The surface covered by the nanobody in this example was largely helical. It comprised a helix near the target's N terminus, the loop that follows it, and neighbouring helical segments from later in the chain, with nonpolar side chains lying among polar and charged ones. The target was a BolA family transcriptional regulator from a Rickettsiales bacterium. All structures and effects on binding were computed, not measured.

Target sequence: MLEKKRIEEILNISFAPSFLQVIDNSKDHEGHVGVKGNHGETHFYIKMNSDLFKQLNKVQMHQKVYTVLKEEFDRGLHAVQLDLN

Starting nanobody, numbered sequentially along the chain: QVQLQESGGGLVQAGGSLRLSCAASGRTFSLYSMGWFRQAPGKEREFVAAIDLSSGITNYADSVKGRFTISRDNAKNTVYLQMNSLKPEDTAVYYCAAVEFEGGIDFDIYWGQGTQVTVSS

In silico complex, binder last:
């Protein structure tokens, strides 16, 4: 099962986004310490627009996404770059 | 902690309609989103629709926009998927999913067992 697809499923149901783009950048980060010590895909770019963010500042938006993706970090997701609106 | 039970699947002719239901039971007070996914034979599971249980904000996969409507009944802890103008391509097992978010600490997704929808041409 592709980690990208799982991340997309989680974000779609959690935030009902009007726009969602998930890009796997893991090849650009091969050799990073966390990647070598953990199995699986590890670096993603996420651009997401959601009406659920309208009353949140950027820190609050990031915190919600990190919470929602906690299981993926436990599975070996190393880093996400977030562009949230 | 949360149990999801789908119903309403079945066989329908192309152009027809079905309404799926997903009833949540158990510790439902911390659910904040529910939705539907589907999986056709030989394909990956795909997103269909979701609704935020507090705000009512909805979103749909492009392939179902204008034909499917997700809605909720707060009194029954139930969400519905009204499927109109059904096509053979909509044939799949439809899964209900629910997201629990408790105090900003724990995040869990619950899945139903699935209900078969078959659209004949």
């Amino acid at each position: 099962m592709l980690e990208k697809k799982r991340i997309e499923e989680i974000l779609n149901i959690s935030f009902a986004p009007s726009f969602l783009q998930v890009i796997d950048n893991s090849k650009d980060h091969e050799g990073h310490v966390g990647v070598k010590g953990n199995h699986g895909e590890t670096h993603f770019y996420i651009k997401m627009n959601s009406d659920l963010f309208k009353q949140l500042n950027k820190v609050q938006m990031h915190q919600k996404v990190y919470t929602v993706l906690k299981e993926e970090f436990d599975r070996g997701l190393h880093a996400v770059q977030l562009d949230l609106n | 902690q949360v149990q999801l039970q789908e119903s309403g699947g079945g066989l329908v002719q192309a152009g027809g309609s079905l309404r799926l239901s997903c009833a949540a039971s158990g510790r439902t007070f911390s659910l904040y989103s529910m939705g539907w996914f589907r999986q056709a034979p030989g394909k990956e599971r795909e997103f269909v629709a979701a609704i935020d249980l507090s705000s009512g904000i909805t979103n749909y996969a492009d392939s179902v926009k204008g034909r499917f409507t997700i809605s909720r009944d707060n009194a029954k802890n139930t969400v519905y998927l009204q499927m109109n103008s059904l096509k053979p391509e909509d044939t799949a097992v439809y899964y209900c999913a629910a997201v629990e978010f408790e105090g900003g600490i724990d995040f869990d997704i619950y899945w139903g067992q699935g209900t078969q929808v078959t659209v004949s041409s």

In the starting model, target Ile13 was surrounded by binder Phe37, Ala50 and Val99, and its backbone formed a hydrogen bond with binder Ser33 in CDR1, the first complementarity-determining region. CDR2 lay against target Ala16, Pro17, Asp51 and Leu52, while CDR3 reached target Ile10, Thr67 and Val68. Framework Arg45 formed a salt bridge with target Glu9. Each variant was made from, and compared with, the best design so far, called the baseline.

Tyr32Gly + Ile105Thr was predicted to bind far better than the starting design and became the baseline. In CDR1, Tyr32 had rested on target Ser14, whereas glycine made no steady contact. In CDR3, Ile105 had only grazed target Thr67 and Lys70, and threonine still grazed Thr67. Elsewhere, binder Asn59 gained packing against target Pro17. These small changes did not explain so large a gain, and neither substitution could be credited alone.

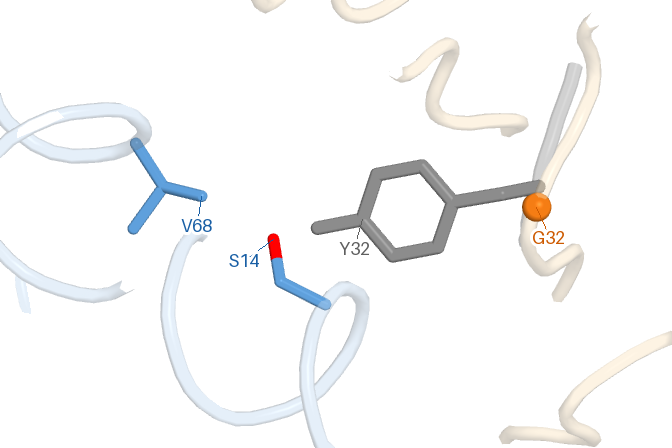
Tyr32Gly is shown with target Ser14 and Val68, with the old residue in gray, the new one in orange and the target's residues in blue. Dashes in these pictures mark polar contacts in a single prediction; only those that persist from model to model count as bonds in the text.

Gly104Leu was predicted to bind worse and was set aside. The CDR3 glycine had brushed target Thr67; leucine packed against target Gln60 and Gln63 and made a backbone hydrogen bond to Thr67. Binder Phe101 also reached target Lys64. However, the Arg45 salt bridge was lost, as was the packing of binder Ile57 on target Leu52 and of binder Asn59 on target Pro17. The local gain may have cost a better fit elsewhere.

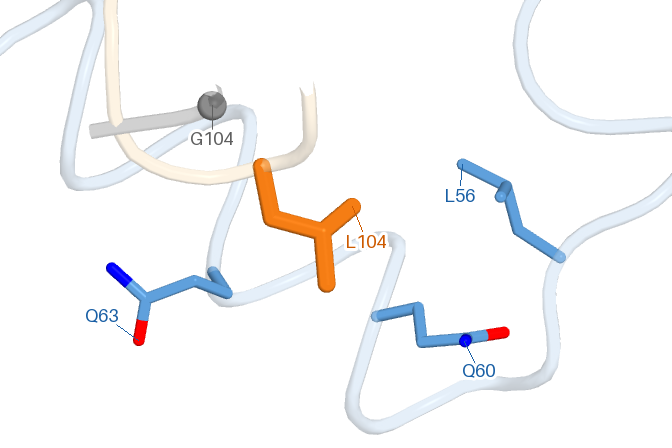
Gly104Leu is shown with target Leu56, Gln60 and Gln63.

With Ser33Pro, the nanobody was predicted to bind far worse. Serine had hydrogen-bonded to the backbone of target Ile13, and the variant could not be placed on the target with confidence. Proline cannot donate a hydrogen bond and restricts the backbone, either of which might have mattered in this baseline.

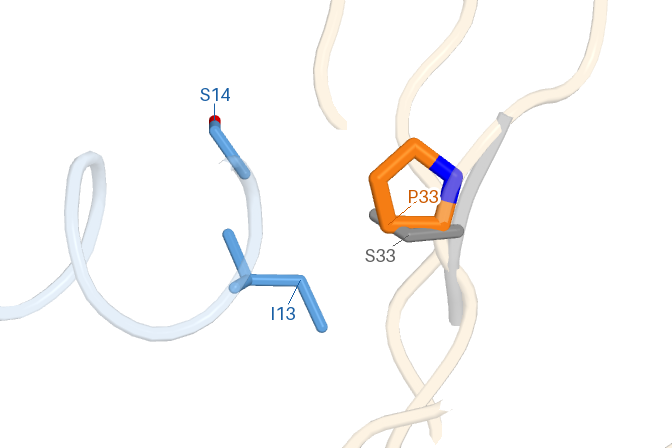
Ser33Pro is shown with target Ile13 and Ser14.

Ala50Trp + Phe101Ser was also predicted to bind far worse. Ala50 in CDR2 had sat against target Ile13, and Phe101 in CDR3 against target Val68, but the variant had no reliable binding geometry. Tryptophan may have been too bulky for its site, or serine may have removed needed nonpolar surface.

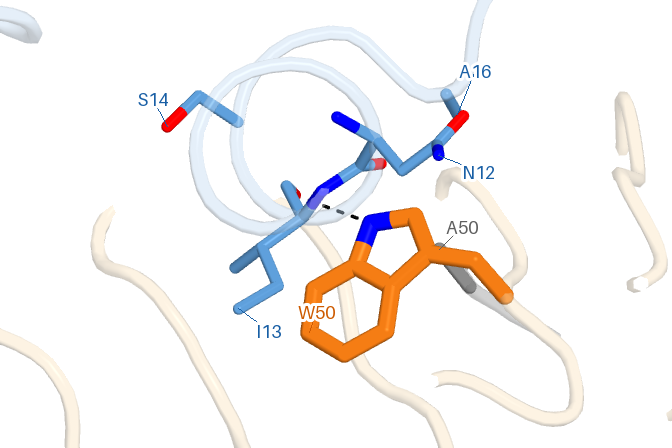
Ala50Trp is shown with target Asn12, Ile13, Ser14 and Ala16.

The variant Asn59Tyr + Phe107His was predicted to bind worse. In CDR2, tyrosine kept the packing against target Ala16 and Pro17 and extended to Ser18, but lacked asparagine's hydrogen bond to the Pro17 backbone. In CDR3, histidine gave up phenylalanine's contacts with target Ile10 and Val68 and only skimmed Glu71. Either loss could have outweighed the gains elsewhere, which included a salt bridge between binder Glu44 and target Lys5.

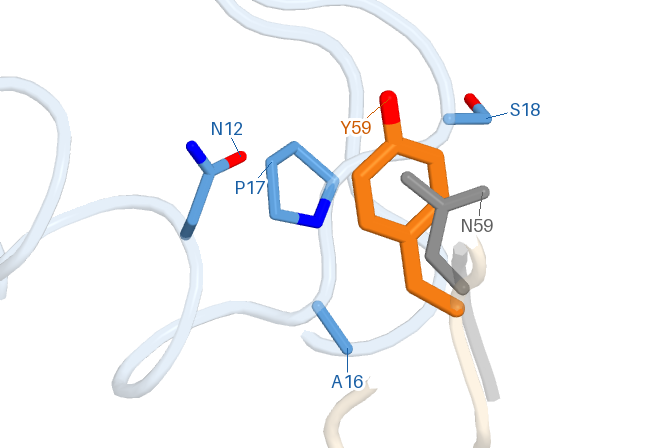
Asn59Tyr is shown with target Asn12, Ala16, Pro17 and Ser18.

For Ile57Ala + Val99Thr, predicted binding was far worse. Ile57 in CDR2 had lain against target Asp51 and Leu52, whereas alanine scarcely reached Ala16, and binder Asn59 lost its hydrogen bond to target Pro17. Thr99 in CDR3 still met target Ile13, but brought a polar hydroxyl group to a nonpolar contact. Both substitutions were plausible causes.

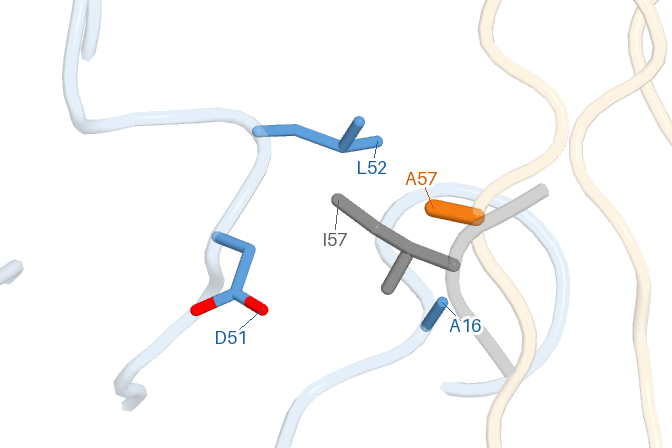
Ile57Ala is shown with target Ala16, Asp51 and Leu52.

Gly32Asp + Ile57Thr was predicted to bind better, and both substitutions entered the baseline. Asp32 reached target Leu52, where glycine had lacked a partner. Thr57 exchanged isoleucine's packing for a hydrogen bond to target Asp51 and contact with Ser18. Threonine is branched like isoleucine but carries a hydroxyl group, which probably suited these polar neighbours, although its effect was not isolated. Binder Ser33 gained a hydrogen bond to the backbone of target Ser14, and framework Phe47 engaged target Glu9, while the Arg45 salt bridge and the packing of Asn59 on target Pro17 disappeared.

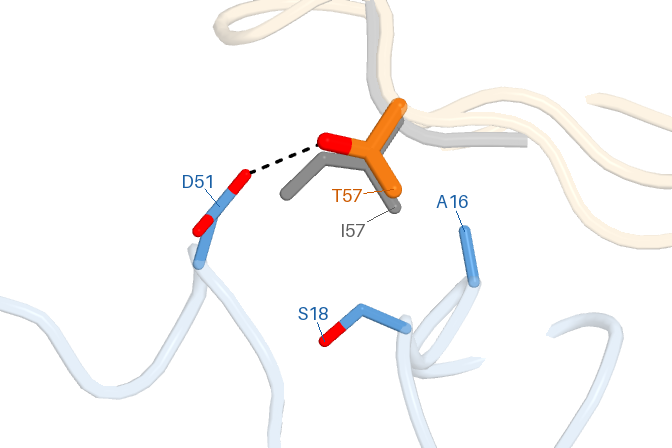
Ile57Thr is shown with target Ala16, Ser18 and Asp51, with the old binder laid onto the new pose.

Phe107Gln + Ile109Asn was predicted to bind far worse than this new baseline. Phe107 had spanned target Ile10, Ser14, Thr67 and Val68, while Ile109 lightly touched target Ile10 and Ile13. With polar amides at both CDR3 positions, no dependable complex emerged, suggesting that this largely nonpolar patch needed a hydrophobic partner.

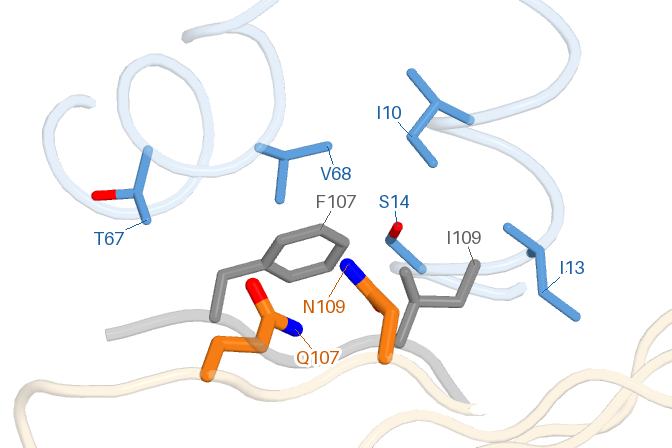
Phe107Gln + Ile109Asn is shown laid onto the earlier design's pose, with target Ile10, Ile13, Ser14, Thr67 and Val68.

Gly104Leu, now made in the baseline containing Asp32 and Thr57, was predicted to bind better and was carried forward. Glycine had only grazed target Gln63, Lys64 and Thr67. Leucine packed against target Leu56, Gln60 and Gln63, and its backbone hydrogen-bonded to Thr67. This time it reached a hydrophobic partner in Leu56, and the loss elsewhere was limited to the packing of binder Asp52 on target Leu52. The changes at positions 32 and 57 had apparently allowed the interface to accommodate a substitution that it had earlier disfavored.

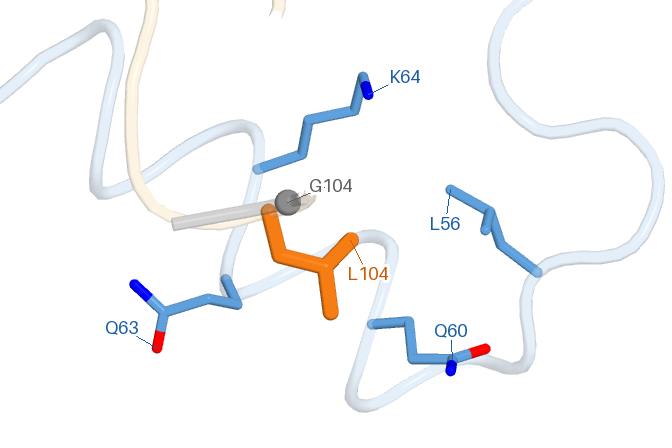
Gly104Leu is shown with target Leu56, Gln60, Gln63 and Lys64.

Ser55Asn + Leu104Tyr gave a nanobody predicted to bind far worse. In CDR2, asparagine preserved serine's hydrogen bond and packing with target Asp51. Tyrosine kept leucine's contacts, added packing on target Lys64, and formed hydrogen bonds with Gln60 and, backbone to backbone, with Lys64. The contacts did not account for the result.

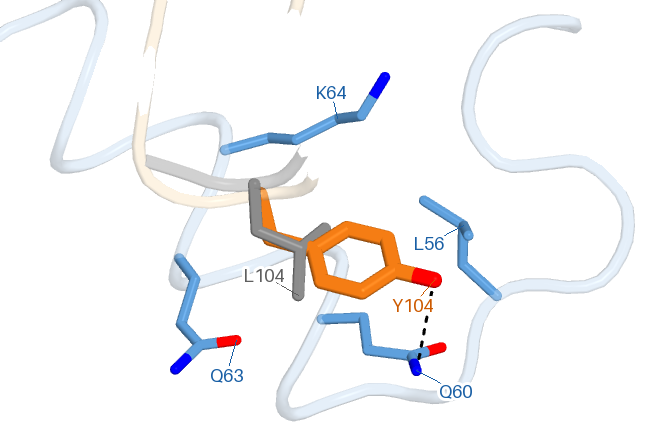
Leu104Tyr is shown with target Leu56, Gln60, Gln63 and Lys64.

Asp52Lys + Phe107Tyr was likewise predicted to bind far worse. Lysine removed a negative charge lying near target Asp51 and packed against Leu52. Tyrosine retained contact with target Thr67 and Val68 and added a hydrogen bond to Ser14. Although CDR3 gained further packing, binder Ser55 lost its hydrogen bond to target Asp51, and binder Asp32 and Ala50 parted from target Leu52 and Ala16, respectively. Those losses, or the cost of burying a hydroxyl group, may have dominated.

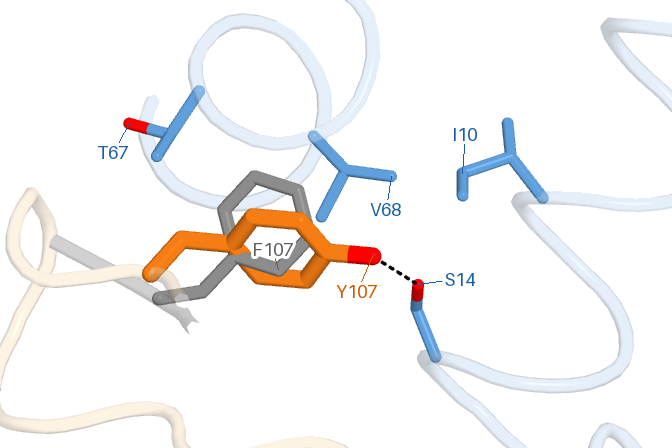
Phe107Tyr is shown with target Ile10, Ser14, Thr67 and Val68.

Ser33Pro + Thr58Ser was predicted to bind about as well as the baseline, which was retained. Proline replaced the hydrogen bond to target Ile13 with packing against Ser14, Phe15, Ala16 and Leu52. Binder Thr58 had brushed target Pro17, and serine there had no steady partner. Binder Asp32 lost contact with target Leu52, and Leu104 with target Leu56, so gains and losses may have balanced.

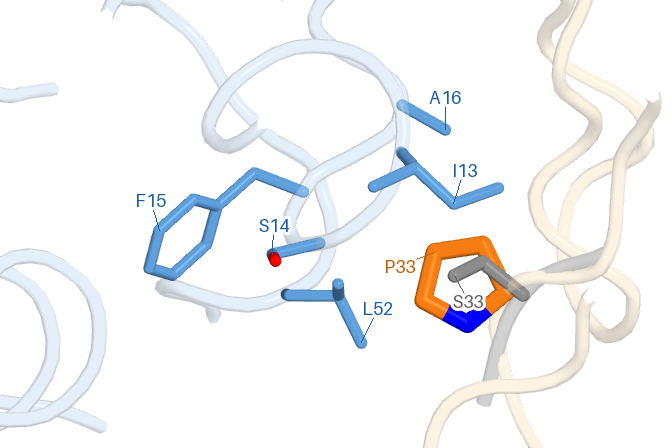
Ser33Pro is shown with target Ile13, Ser14, Phe15, Ala16 and Leu52.

Ser33Pro + Asp52Ala also left predicted binding essentially unchanged and was not adopted. Proline made the same exchange of contacts, and Asp32 again left target Leu52. Alanine, which lightly touched target Ala16 and Leu52, removed the like charge near Asp51. The lack of a net benefit suggested that this repulsion was not a major limitation.

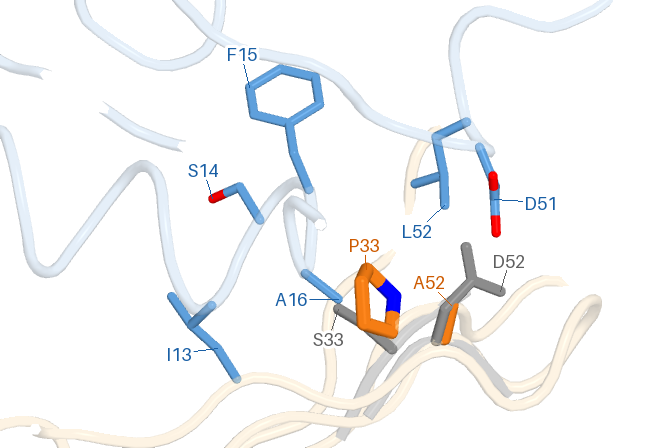
Ser33Pro + Asp52Ala is shown with target Ile13, Ser14, Phe15, Ala16, Asp51 and Leu52.

Ser33Pro alone was predicted to bind about the same, so serine stayed. Proline again lay against target Ser14, Phe15, Ala16 and Leu52, at the expense of serine's hydrogen bond and the contacts of Asp32 with target Leu52 and Leu104 with target Leu56. The same substitution had been highly unfavorable before Asp32, Thr57 and Leu104 were present. Together, they may have anchored the nanobody well enough to tolerate it.

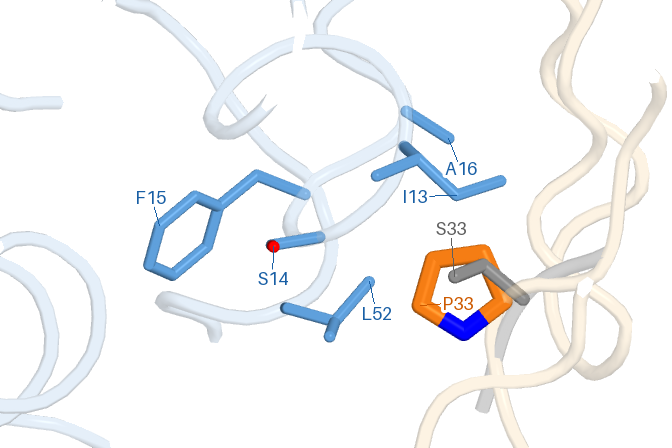
Ser33Pro is shown beside target residues Ile13 to Ala16 and Leu52.

With Ser55Tyr + Asn59Phe, the nanobody was predicted to bind far worse. Tyrosine lost serine's hydrogen bond to target Asp51 and hardly touched that residue. Phenylalanine packed against target Ala16 and Pro17 but could not reproduce asparagine's hydrogen bonds to Asn12 and the Pro17 backbone. Binder Asp32 and Leu104 also lost their respective contacts with target Leu52 and Leu56. Large rings were probably a poor match for at least one of these CDR2 sites.

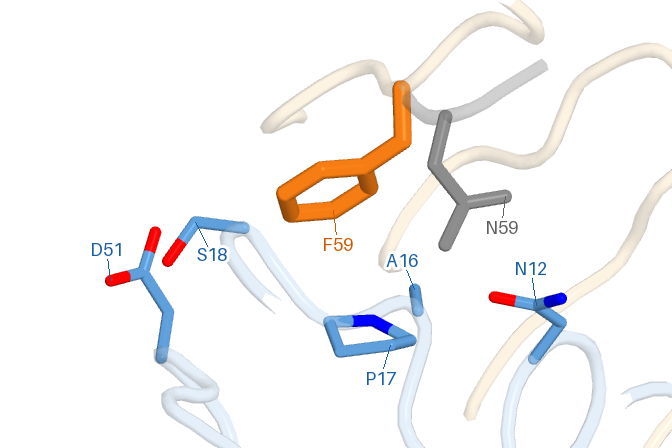
Asn59Phe is shown with target Asn12, Ala16, Pro17, Ser18 and Asp51.

Asp32Phe + Asp52Ser made no appreciable difference to predicted binding and was not kept. Phenylalanine maintained contact with target Leu52 and added Phe15, while serine removed the like charge and only grazed target Ala16 and Asp51. Any benefit may have been offset as binder Ala50 and Asn59 withdrew from target Ala16 and Asn59 lost its hydrogen bond to target Asn12.

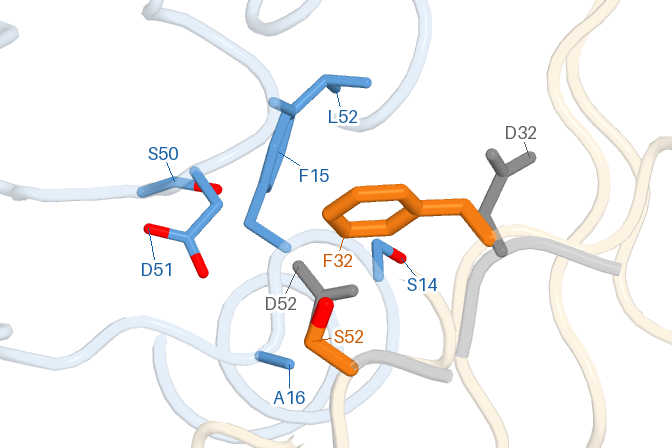
Asp32Phe + Asp52Ser is shown with target Ser14, Phe15, Ala16, Ser50, Asp51 and Leu52.

Asn59Pro + Leu104Tyr was predicted to bind much like the baseline and did not replace it. Proline kept contact with target Ala16 but lost asparagine's hydrogen bonds, and binder Ala50 left Ala16. Tyrosine retained leucine's contacts and added packing on target Lys64 and a hydrogen bond to Gln60. The two effects may have cancelled. Tyr104 was tolerated here, which cast suspicion on Ser55Asn in the earlier pairing without proving it responsible.

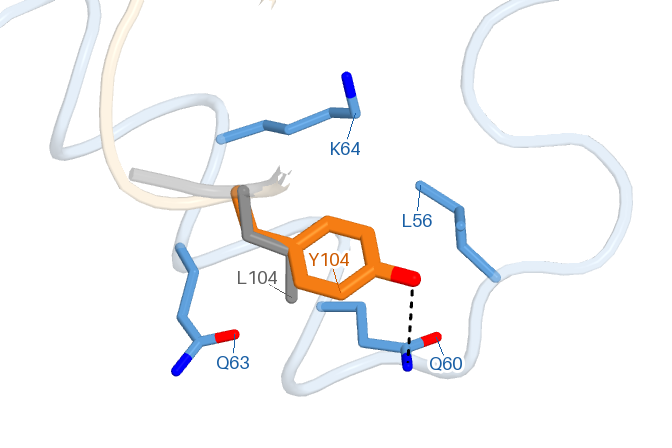
Leu104Tyr is shown beside target Leu56, Gln60, Gln63 and Lys64.

The best design overall carried Tyr32Asp + Ile57Thr + Gly104Leu + Ile105Thr relative to the start. It was predicted to bind far better than the starting nanobody, and its interface was modelled with confidence.

Final sequence: QVQLQESGGGLVQAGGSLRLSCAASGRTFSLDSMGWFRQAPGKEREFVAAIDLSSGTTNYADSVKGRFTISRDNAKNTVYLQMNSLKPEDTAVYYCAAVEFEGLTDFDIYWGQGTQVTVSS

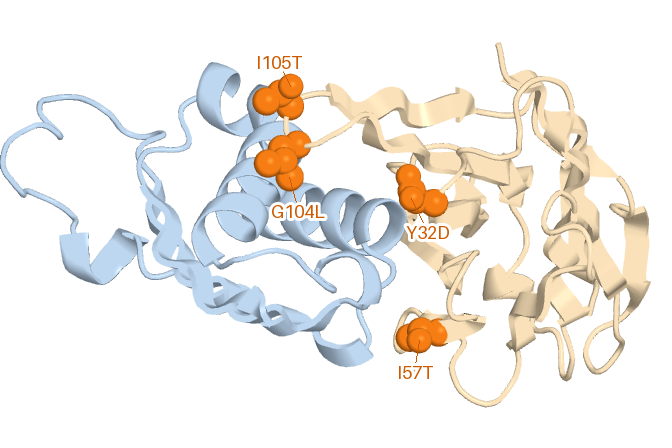
The final complex is shown with the target in pale blue, the binder in pale orange and the side chains that differ from the start as orange spheres.

The predictions favored a binder with a nonpolar centre. Binder Phe37, Ala50, Ala97 and Val99 enclosed target Ile13, with Phe47 alongside on target Glu9 and Asn12. Binder Phe101 bridged target Phe15, Leu52 and Val68, and Phe107 covered target Thr67 and Val68. In CDR2, the favored side chains were small and able to form hydrogen bonds: Ser55 and Thr57 toward target Asp51, and Asn59 toward target Asn12 and the Pro17 backbone. Leucine at binder position 104 extended the interface to target Leu56, Gln60 and Gln63, but helped only once Asp32 and Thr57 were in place. In that setting, positions 32, 33 and 52 tolerated some quite different residues.

The changes to avoid, all inferred from paired substitutions, were polar replacements for Val99, Phe101 or Phe107, greater bulk at positions 50 or 55, aromatic rings at 59, lysine at 52 and alanine at 57. Above all, the predictions favored keeping the nonpolar centre and its compact polar rim intact over simply adding contacts.